# Side-chain changes in a minibinder against a pyridoxamine 5'-phosphate oxidase family protein

A helical phenylalanine, within reach of several binder side chains, marked the site studied on this pyridoxamine 5'-phosphate oxidase family protein from Pseudostreptobacillus hongkongensis. All structures and outcomes below came from computational prediction, and none was measured in a laboratory.

Target sequence: MKKKESFKKIMREHEIIALSTSYENDPNSRFVNFYYSVDTELIYFATFSDNDKVFELENNNKVSFLTIPKEGVTHVRGKGIAKKSDMSIKVFSNKIAKKVPIYKSVIKTFGEEVFIVYEIDIKDITIIMDIGSLTK

Starting binder sequence: HRGRNRILTRPQAIEEARPMREEVERLLNRALDLQARVAAGPTPDLERQFEETKRALKAALFEVDPEGNIYADKFF

Folding the sequences together gives this model.
């Protein structure tokens, strides 16, 4: 399987990334739900506008990420540049609806204005494959 | 600042997270109901109940994840 096809498969199937940010050399990490667009080649995620990561990303837009495998160890890790996206929270919620069914209802309840969508411009990646699965 | 976490099997973690997921779902359903009722006929009491329920729902979401990320069905 070509690297590009393995990458797309992982990004389609995985639902969560561990996202790392930093501010003044102080690193922070958390899980976020994400959508990867093959058309734009960007990773999208959303957050409440009052979350600490919003302030952190305004001050340092360099991030790293790891997709979280559902089984085994197969995943993608990478680095990128995060910025606020032109994608609306409504469009984002439609993209992740299969992965996170509750998401649309949460946005409806709180209102679209309290959420920010970010996009990650991917600068490099590493694909980790499950060796045990390959040798059986 | 939290106490030490117990190491749990996946089935044990799912069962222990069930009350938290159920509370989020209960509060969300109540919030959606109150939102519809406020839209149909706002009163100060209905608006207060809706705002209180939204605060409780946000707190319940943050109890699942202190960063306020929205998860469904992925609690381990």
């Amino acid at each position: 399987m070509k690297k590009k096809e393995s990458f797309k498969k992982i990004m389609r199937e995985h639902e969560i990334i561990a996202l790392s940010t930093s501010y003044e050399n102080d690193p922070n990490s958390r899980f976020v739900n994400f959508y990867y667009s093959v058309d734009t080649e960007l990773i999208y995620f959303a957050t409440f506008s009052d979350n600490d990561k919003v302030f952190e990303l305004e001050n340092n837009n360099k991030v790293s990420f790891l997709t979280i495998p559902k089984e085994g160890v197969t995943h993608v890790r990478g680095k990128g540049i995060a910025k606020k996206s032109d994608m609306s929270i409504k469009v984002f919620s439609n993209k992740i609806a299969k992965k996170v069914p509750i998401y649309k209802s949460v946005i409806k309840t709180f209102g679209e204005e309290v959420f920010i969508v970010y996009e990650i411009d991917i600068k490099d990646i590493t694909i980790i494959m499950d060796i045990g699965s390959l040798t059986k | 600042h939290r106490g030490r976490n117990r190491i749990l099997t996946r089935p044990q973690a799912i069962e222990e997270a069930r009350p938290m997921r159920e509370e989020v779902e209960r509060l969300l359903n109540r919030a959606l109901d109150l939102q519809a009722r406020v839209a149909a006929g706002p009163t100060p009491d209905l608006e207060r109940q809706f705002e209180e329920t939204k605060r409780a729902l946000k707190a319940a979401l943050f109890e699942v994840d202190p960063e306020g990320n929205i998860y469904a069905d992925k609690f381990f």

That phenylalanine, target F110, met K54, L57, K58 and L61 on helix 2 of the 76-residue binder. Binder helix 1 lay against target I102, S105, V106 and K108, while the binder's C-terminal loop reached the target strand carrying F31, V32 and N33. Each design mutated the template, meaning the best binder up to that point, and was compared with it.

## 1. K58I + L61F + N69S

In a word, the predicted result of K58I + L61F + N69S was worse, and by a wide margin. No reliable pose emerged. In the template, K58 lay against target F48 and F110 and formed a salt bridge with target D50, which isoleucine cannot do. Binder L61 touched target F110, and binder N69 hydrogen-bonded to the target F31 backbone. Any of the changes could have been responsible.

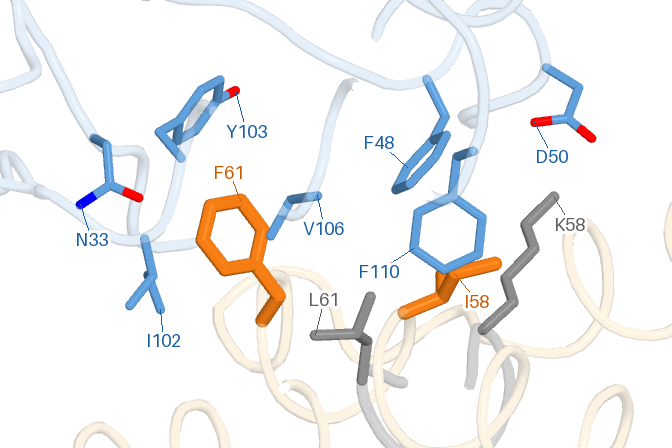
Binder K58I and L61F near target F48, D50 and F110, with old side chains gray, new ones orange and target residues blue. In every panel, a dashed line is a polar contact in that particular model; only those that persist from model to model count as bonds in the text.

## 2. L28Y + A31V + K54M + I70E

The L28Y + A31V + K54M + I70E mutant looked like a step backward in the prediction, and its placement was uncertain. Binder L28 had rested on target I102, S105 and V106, and binder I70 on target Y103 and V106. A bulkier ring or a carboxylate may have fitted this largely nonpolar patch poorly, but neither was separated from the changes beside target T109.

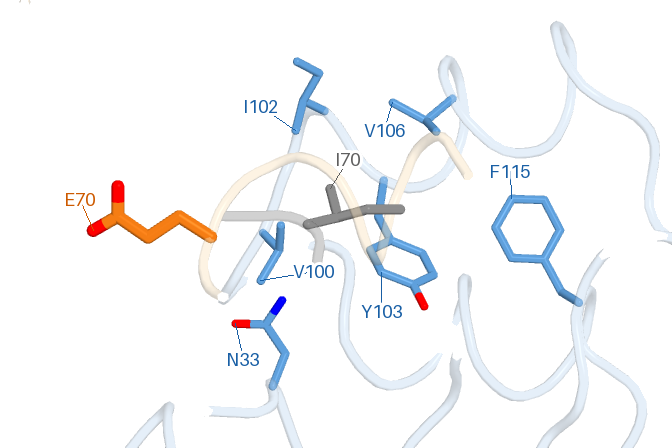
Binder I70E, laid onto the earlier pose, near target N33, Y103 and V106.

## 3. L61R

With L61R, the binder was predicted to hold the target more loosely, and it could not be positioned with confidence. The helix 2 leucine had contacted target F110. Arginine probably brought a charge to a surface better served by a hydrocarbon side chain.

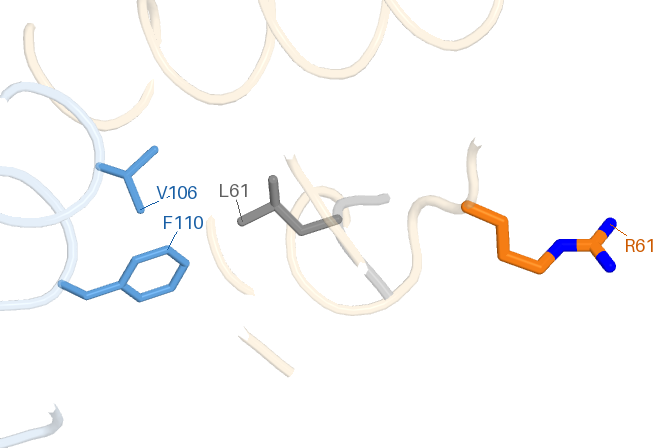
Binder L61R, laid onto the earlier pose, beside target V106 and F110.

## 4. K54W

The binder with K54W was a far weaker predicted hit than the template and had no dependable pose. The helix 2 lysine had lain against target T109 and F110. A rigid indole may have been too bulky there, or the loss of the charged tip may have mattered.

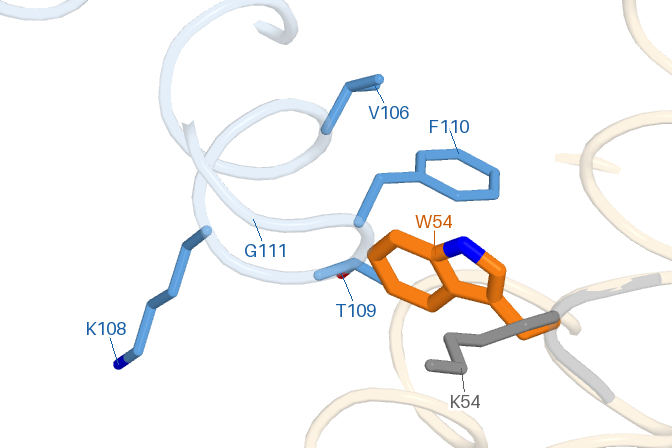
Binder K54W, laid onto the earlier pose, near target T109, F110 and G111.

## 5. L57I

Predicted binding of the L57I variant was essentially unchanged. Isoleucine contacted target F110 as leucine had, although binder L61 lost its contact with that ring. This helix 2 position apparently tolerated either isomer, and the template kept leucine.

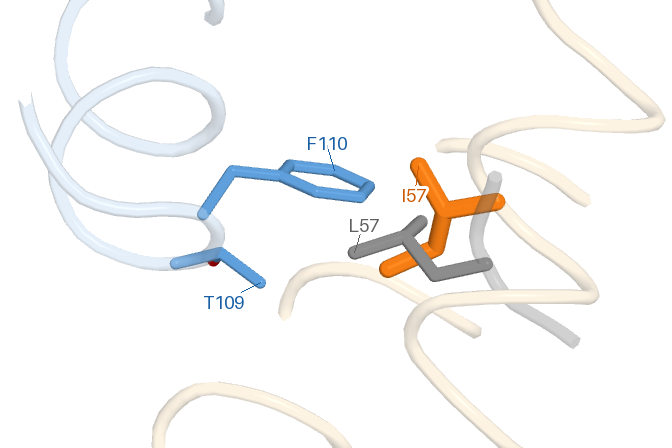
Binder L57I beside target T109 and F110.

## 6. A31R + L57D + N69E

The computed verdict on A31R + L57D + N69E was much worse, with no trustworthy pose. Charges replaced binder A31, which grazed target T109, binder L57, which met target F110, and binder N69, which donated a hydrogen bond to the target F31 backbone. Aspartate suits an aromatic face poorly and glutamate cannot normally donate that bond, but their individual costs were unresolved.

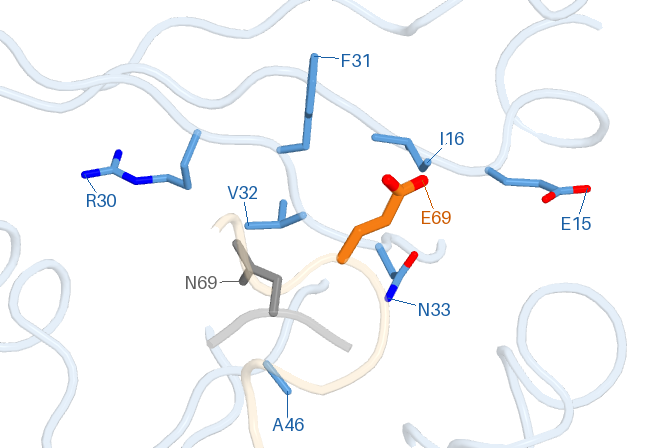
Binder N69E, laid onto the earlier pose, near target R30, F31 and V32.

## 7. V24L + L28E + L61F

The V24L + L28E + L61F mutant appeared to be a setback in the model, which settled on no clear arrangement. Binder V24 had made no consistent contact. L28E put a carboxylate where leucine had covered target I102 and V106, a plausible penalty, although the larger side chain at binder position 61 could also have contributed.

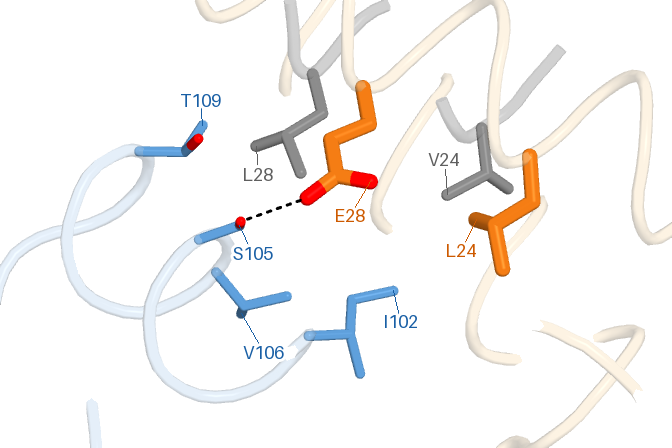
Binder L28E and V24L with target I102, S105, V106 and T109.

## 8. K54M

Once K54M was introduced, the binder was expected to bind far more loosely, and its pose was unresolved. Methionine resembles the lysine stem that had touched target T109 and F110, so bulk alone could not explain the results at this position. Both methionine and tryptophan removed the positive charge, but the contacts showed no partner for it.

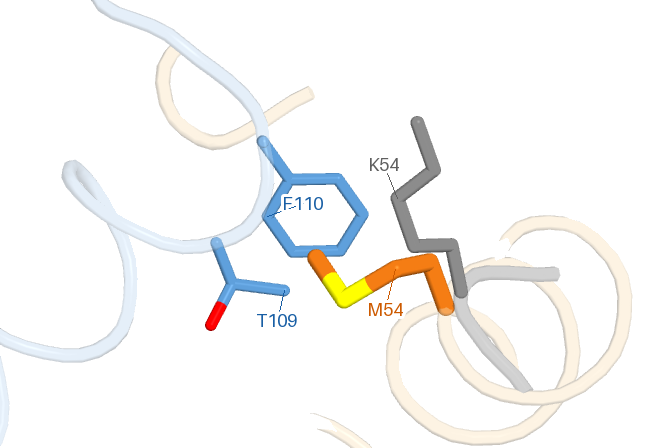
Binder K54M, laid onto the earlier pose, beside target T109 and F110.

## 9. L32V

The L32V binder was a predicted hit comparable to the template. The helix 1 leucine had only brushed target S105, K108 and T109, and valine brushed T109 alone. Binder I70 lost its backbone hydrogen bond to target N33, and binder K74 its salt bridge to target E15, without evident cost. The mutation was not retained.

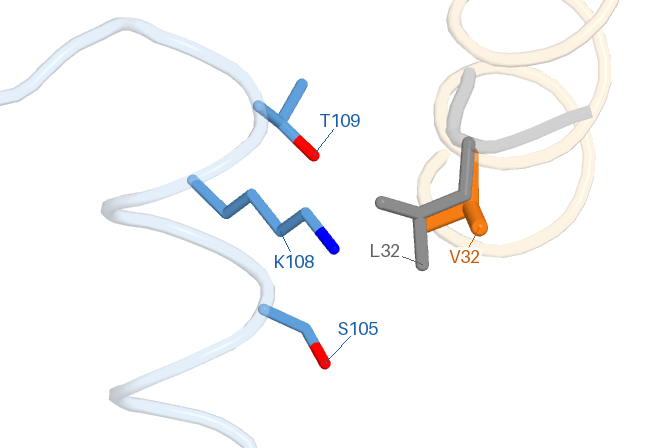
Binder L32V near target S105, K108 and T109.

## 10. F62R

In predicted binding, the F62R variant was improved, and it became the template. The helix 2 phenylalanine had contacted target F48, whereas arginine had no lasting partner. The contact of binder L61 with target F110 and the salt bridge of binder K74 with target E15 also disappeared. These losses did not explain the gain.

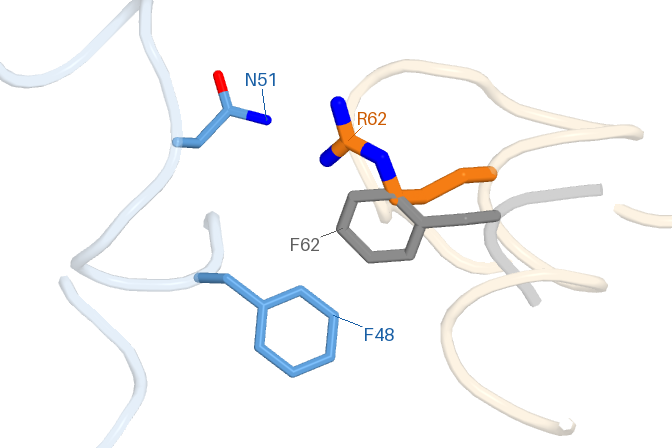
Binder F62R near target F48 and N51.

## 11. R10K + F50L + L61V

Put briefly, R10K + F50L + L61V was predicted to be far worse, and no convincing complex formed. Binder R10 had skimmed target P69 and K70, binder F50 had rested on target T109, and binder L61 had lightly touched target V106 and F110. Each replacement was smaller and may have loosened the fit, though none was tested alone.

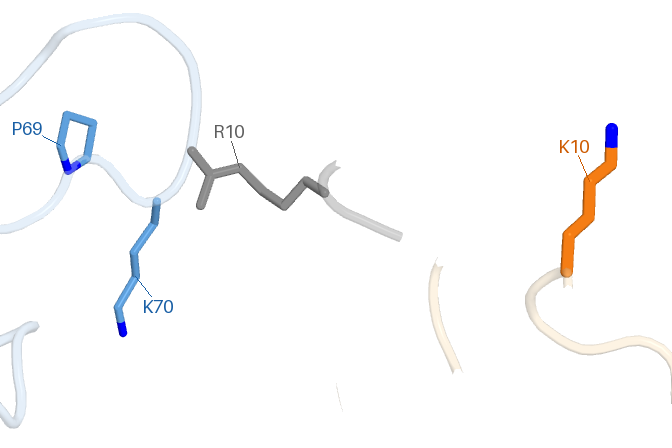
Binder R10K, laid onto the earlier pose, near target P69 and K70.

## 12. E25Y + D65E + K74F

The E25Y + D65E + K74F mutant looked like a large improvement in the prediction and became the template. The pose shifted. Binder Y25 reached target I102, where glutamate had found no regular partner, and binder F74 joined it, whereas lysine had lain on target I16. Binder D65 had only grazed target F31, but the longer E65 lay along target R30, hydrogen-bonded to N51 and formed a salt bridge with K53.

Binder L61 also gained target V106, binder I70 gained target F31, and the binder D73 backbone bonded to target N33. Both the aromatic cover and the polar contacts plausibly helped, but their shares were unknown.

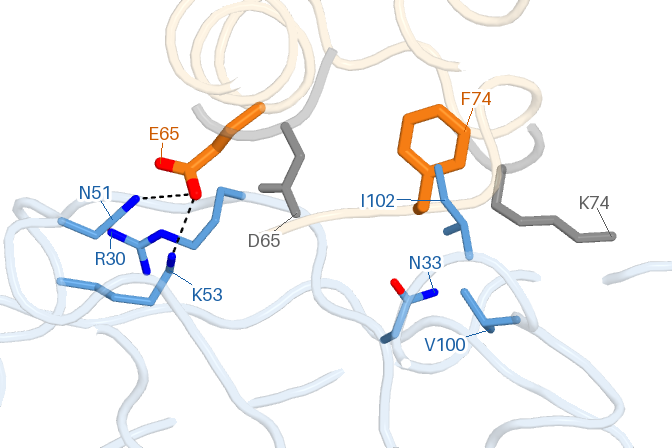
Binder K74F and D65E, with the old binder laid onto the new pose, near target R30, N51, K53 and I102.

## 13. F75V

With F75V in the C-terminal loop, the binder was modelled as binding much more weakly. Phenylalanine had covered target I16, F31 and V32, with backbone hydrogen bonds to target N33 and Y103. Valine lost I16 and Y103, and neighbouring binder F76 lost its backbone bonds to target T47 and F48. The large ring probably held the whole terminus in register.

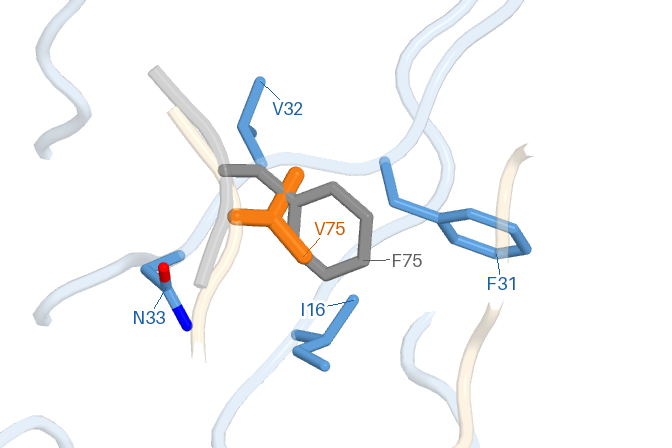
Binder F75V with target I16, F31, V32 and N33.

## 14. Q12E + I70P + A72V + D73K

The binder with Q12E + I70P + A72V + D73K was a stronger predicted hit and replaced the template. Binder P70 kept the isoleucine's contacts with target F31 and I68, and binder K73 kept the backbone bond to target N33. Binder positions 12 and 72 stayed without persistent contacts. Proline may have stiffened the loop, but the contacts gave no explanation and no mutation could be credited individually.

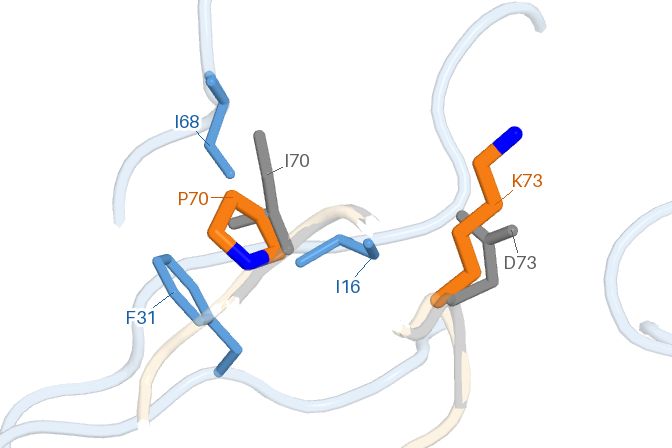
Binder I70P and D73K near target I16, F31 and I68.

## 15. R62G + K73A + F76Y

Computed binding of the R62G + K73A + F76Y variant was severely impaired, and the pose moved. Binder F76 had nestled among target F48, I102, Y103 and V106, with backbone bonds to T47 and F48, but tyrosine kept no stable contact. Binder position 73 lost target N33, and binder E65 lost target N51 and K53. The added hydroxyl may not have fitted the pocket, although glycine could also have destabilized helix 2.

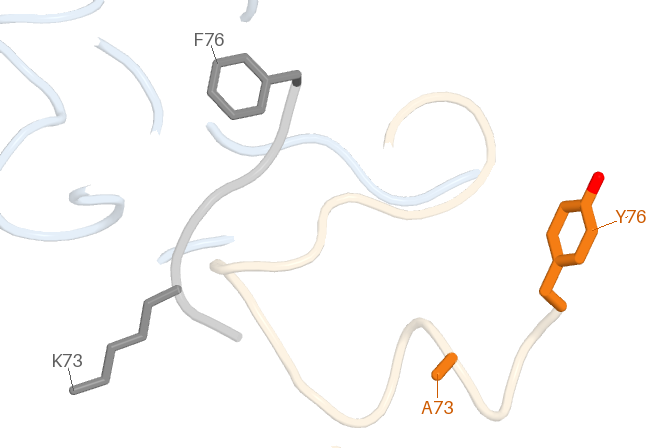
Binder F76Y and K73A, with the old binder laid onto the new pose and no target residue close enough to be drawn.

## 16. L57R + E65F + G68V

In short, the prediction for L57R + E65F + G68V was much worse, leaving the binding mode undetermined. The design placed a charge at binder position 57, beside target F110, and removed the carboxylate that had engaged target N51 and K53. It also replaced a loop glycine near target F31 with a less flexible residue. Each was a plausible liability.

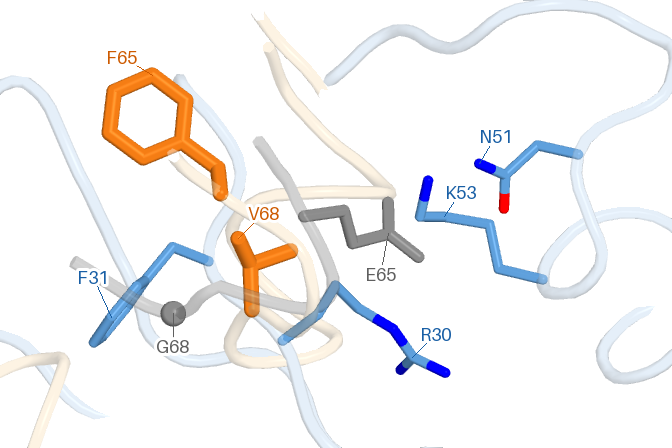
Binder E65F and G68V, laid onto the earlier pose, near target R30, F31, N51 and K53.

## 17. L32D + Q35Y + N69F + K73Y

The L32D + Q35Y + N69F + K73Y mutant looked like a major step backward in the model. Binder D32 traded nonpolar contact with target K108 for a salt bridge, while binder Y35 still touched K108 but lost the glutamine's bond to its backbone. Binder positions 69 and 73 kept their contacts, binder E65 gained a salt bridge to target R30, and binder F76 left target I102. The new ion pairs evidently did not offset the other changes.

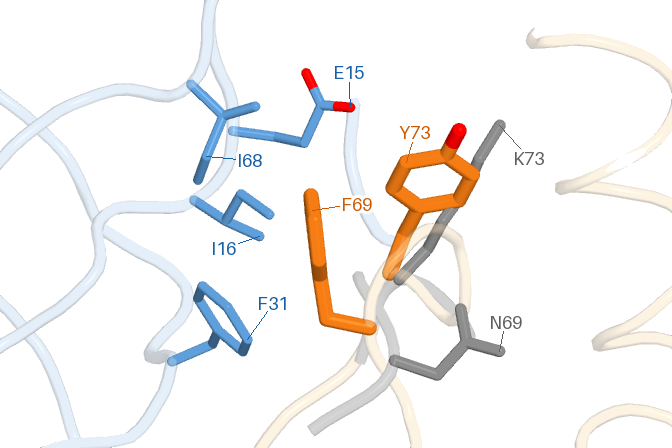
Binder K73Y and N69F near target E15, I16, F31 and I68.

## 18. F74N

After F74N, the binder was predicted to bind far less tightly. Asparagine still touched target I102, but binder F76 lost that residue and binder F75 lost its backbone bond to target Y103. New contacts of binder R10 with target K70 and binder K73 with target E15 did not compensate. The ring at position 74 probably supported the adjacent phenylalanines.

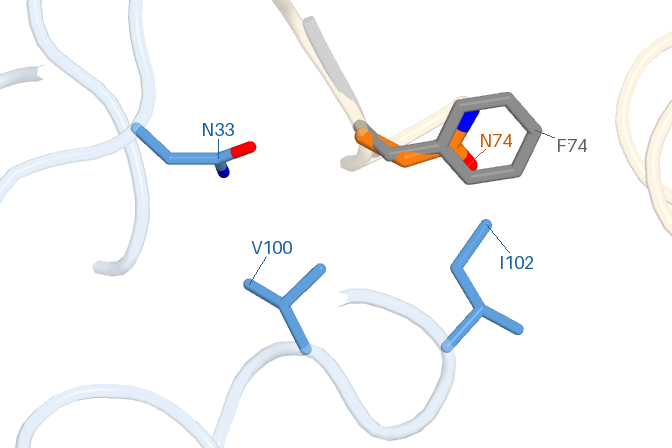
Binder F74N with target N33, V100 and I102.

## 19. L61K

The L61K binder was a much weaker predicted hit than the template. Leucine had spanned target F48 and V106, whereas lysine retained only F48. Binder F75 and F76 also lost their backbone bonds to target Y103, T47 and F48. As with arginine earlier, a charge here seemed to disrupt a nonpolar junction.

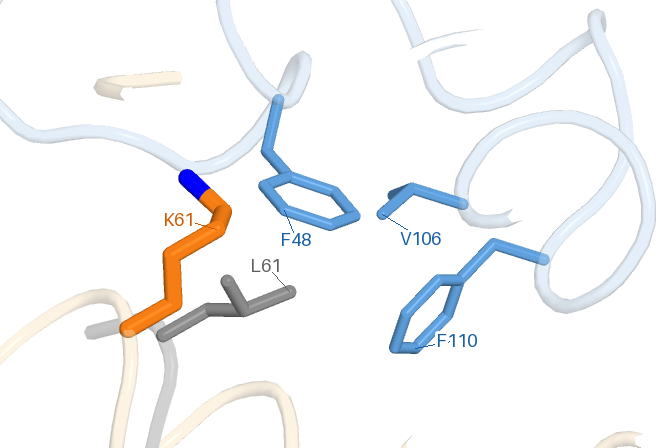
Binder L61K with target F48, V106 and F110.

## Final design and preferences of the target

Design 14 was the best overall. It carried Q12E + E25Y + F62R + D65E + I70P + A72V + D73K + K74F, had a confidently modelled interface, and was predicted to bind far better than the starting binder.

Final binder sequence: HRGRNRILTRPEAIEEARPMREEVYRLLNRALDLQARVAAGPTPDLERQFEETKRALKAALREVEPEGNPYVKFFF

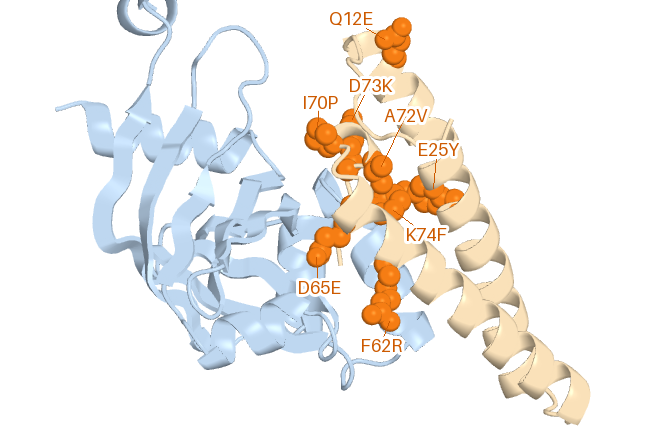
The final complex, with the target pale blue, the binder pale orange and side chains that differ from the start shown as orange spheres.

The predictions favored an aromatic binder terminus, with F74 on target I102, F75 on target I16, F31 and V32, and F76 among target F48, I102, Y103 and V106. Backbone hydrogen bonds tied this segment to target N33, T47, F48 and Y103. Single mutations supported large rings at binder positions 74 and 75, while the evidence for F76 came from a combined change.

On binder helix 2, the predictions favored lysine at 54, leucine or isoleucine at 57 against target F110, leucine at 61, and arginine over phenylalanine at 62. Binder K58 and E65 supplied charges complementary to target D50 and K53. On binder helix 1, Y25 and L28 covered target I102, and Q35 bonded to the target K108 backbone. None of these last five residues was tested alone.

The predictions argued against smaller residues at binder positions 74 and 75, a positive charge at 61, and methionine or tryptophan at 54. They also discouraged adding peripheral salt bridges at the expense of nonpolar fit and backbone hydrogen bonds.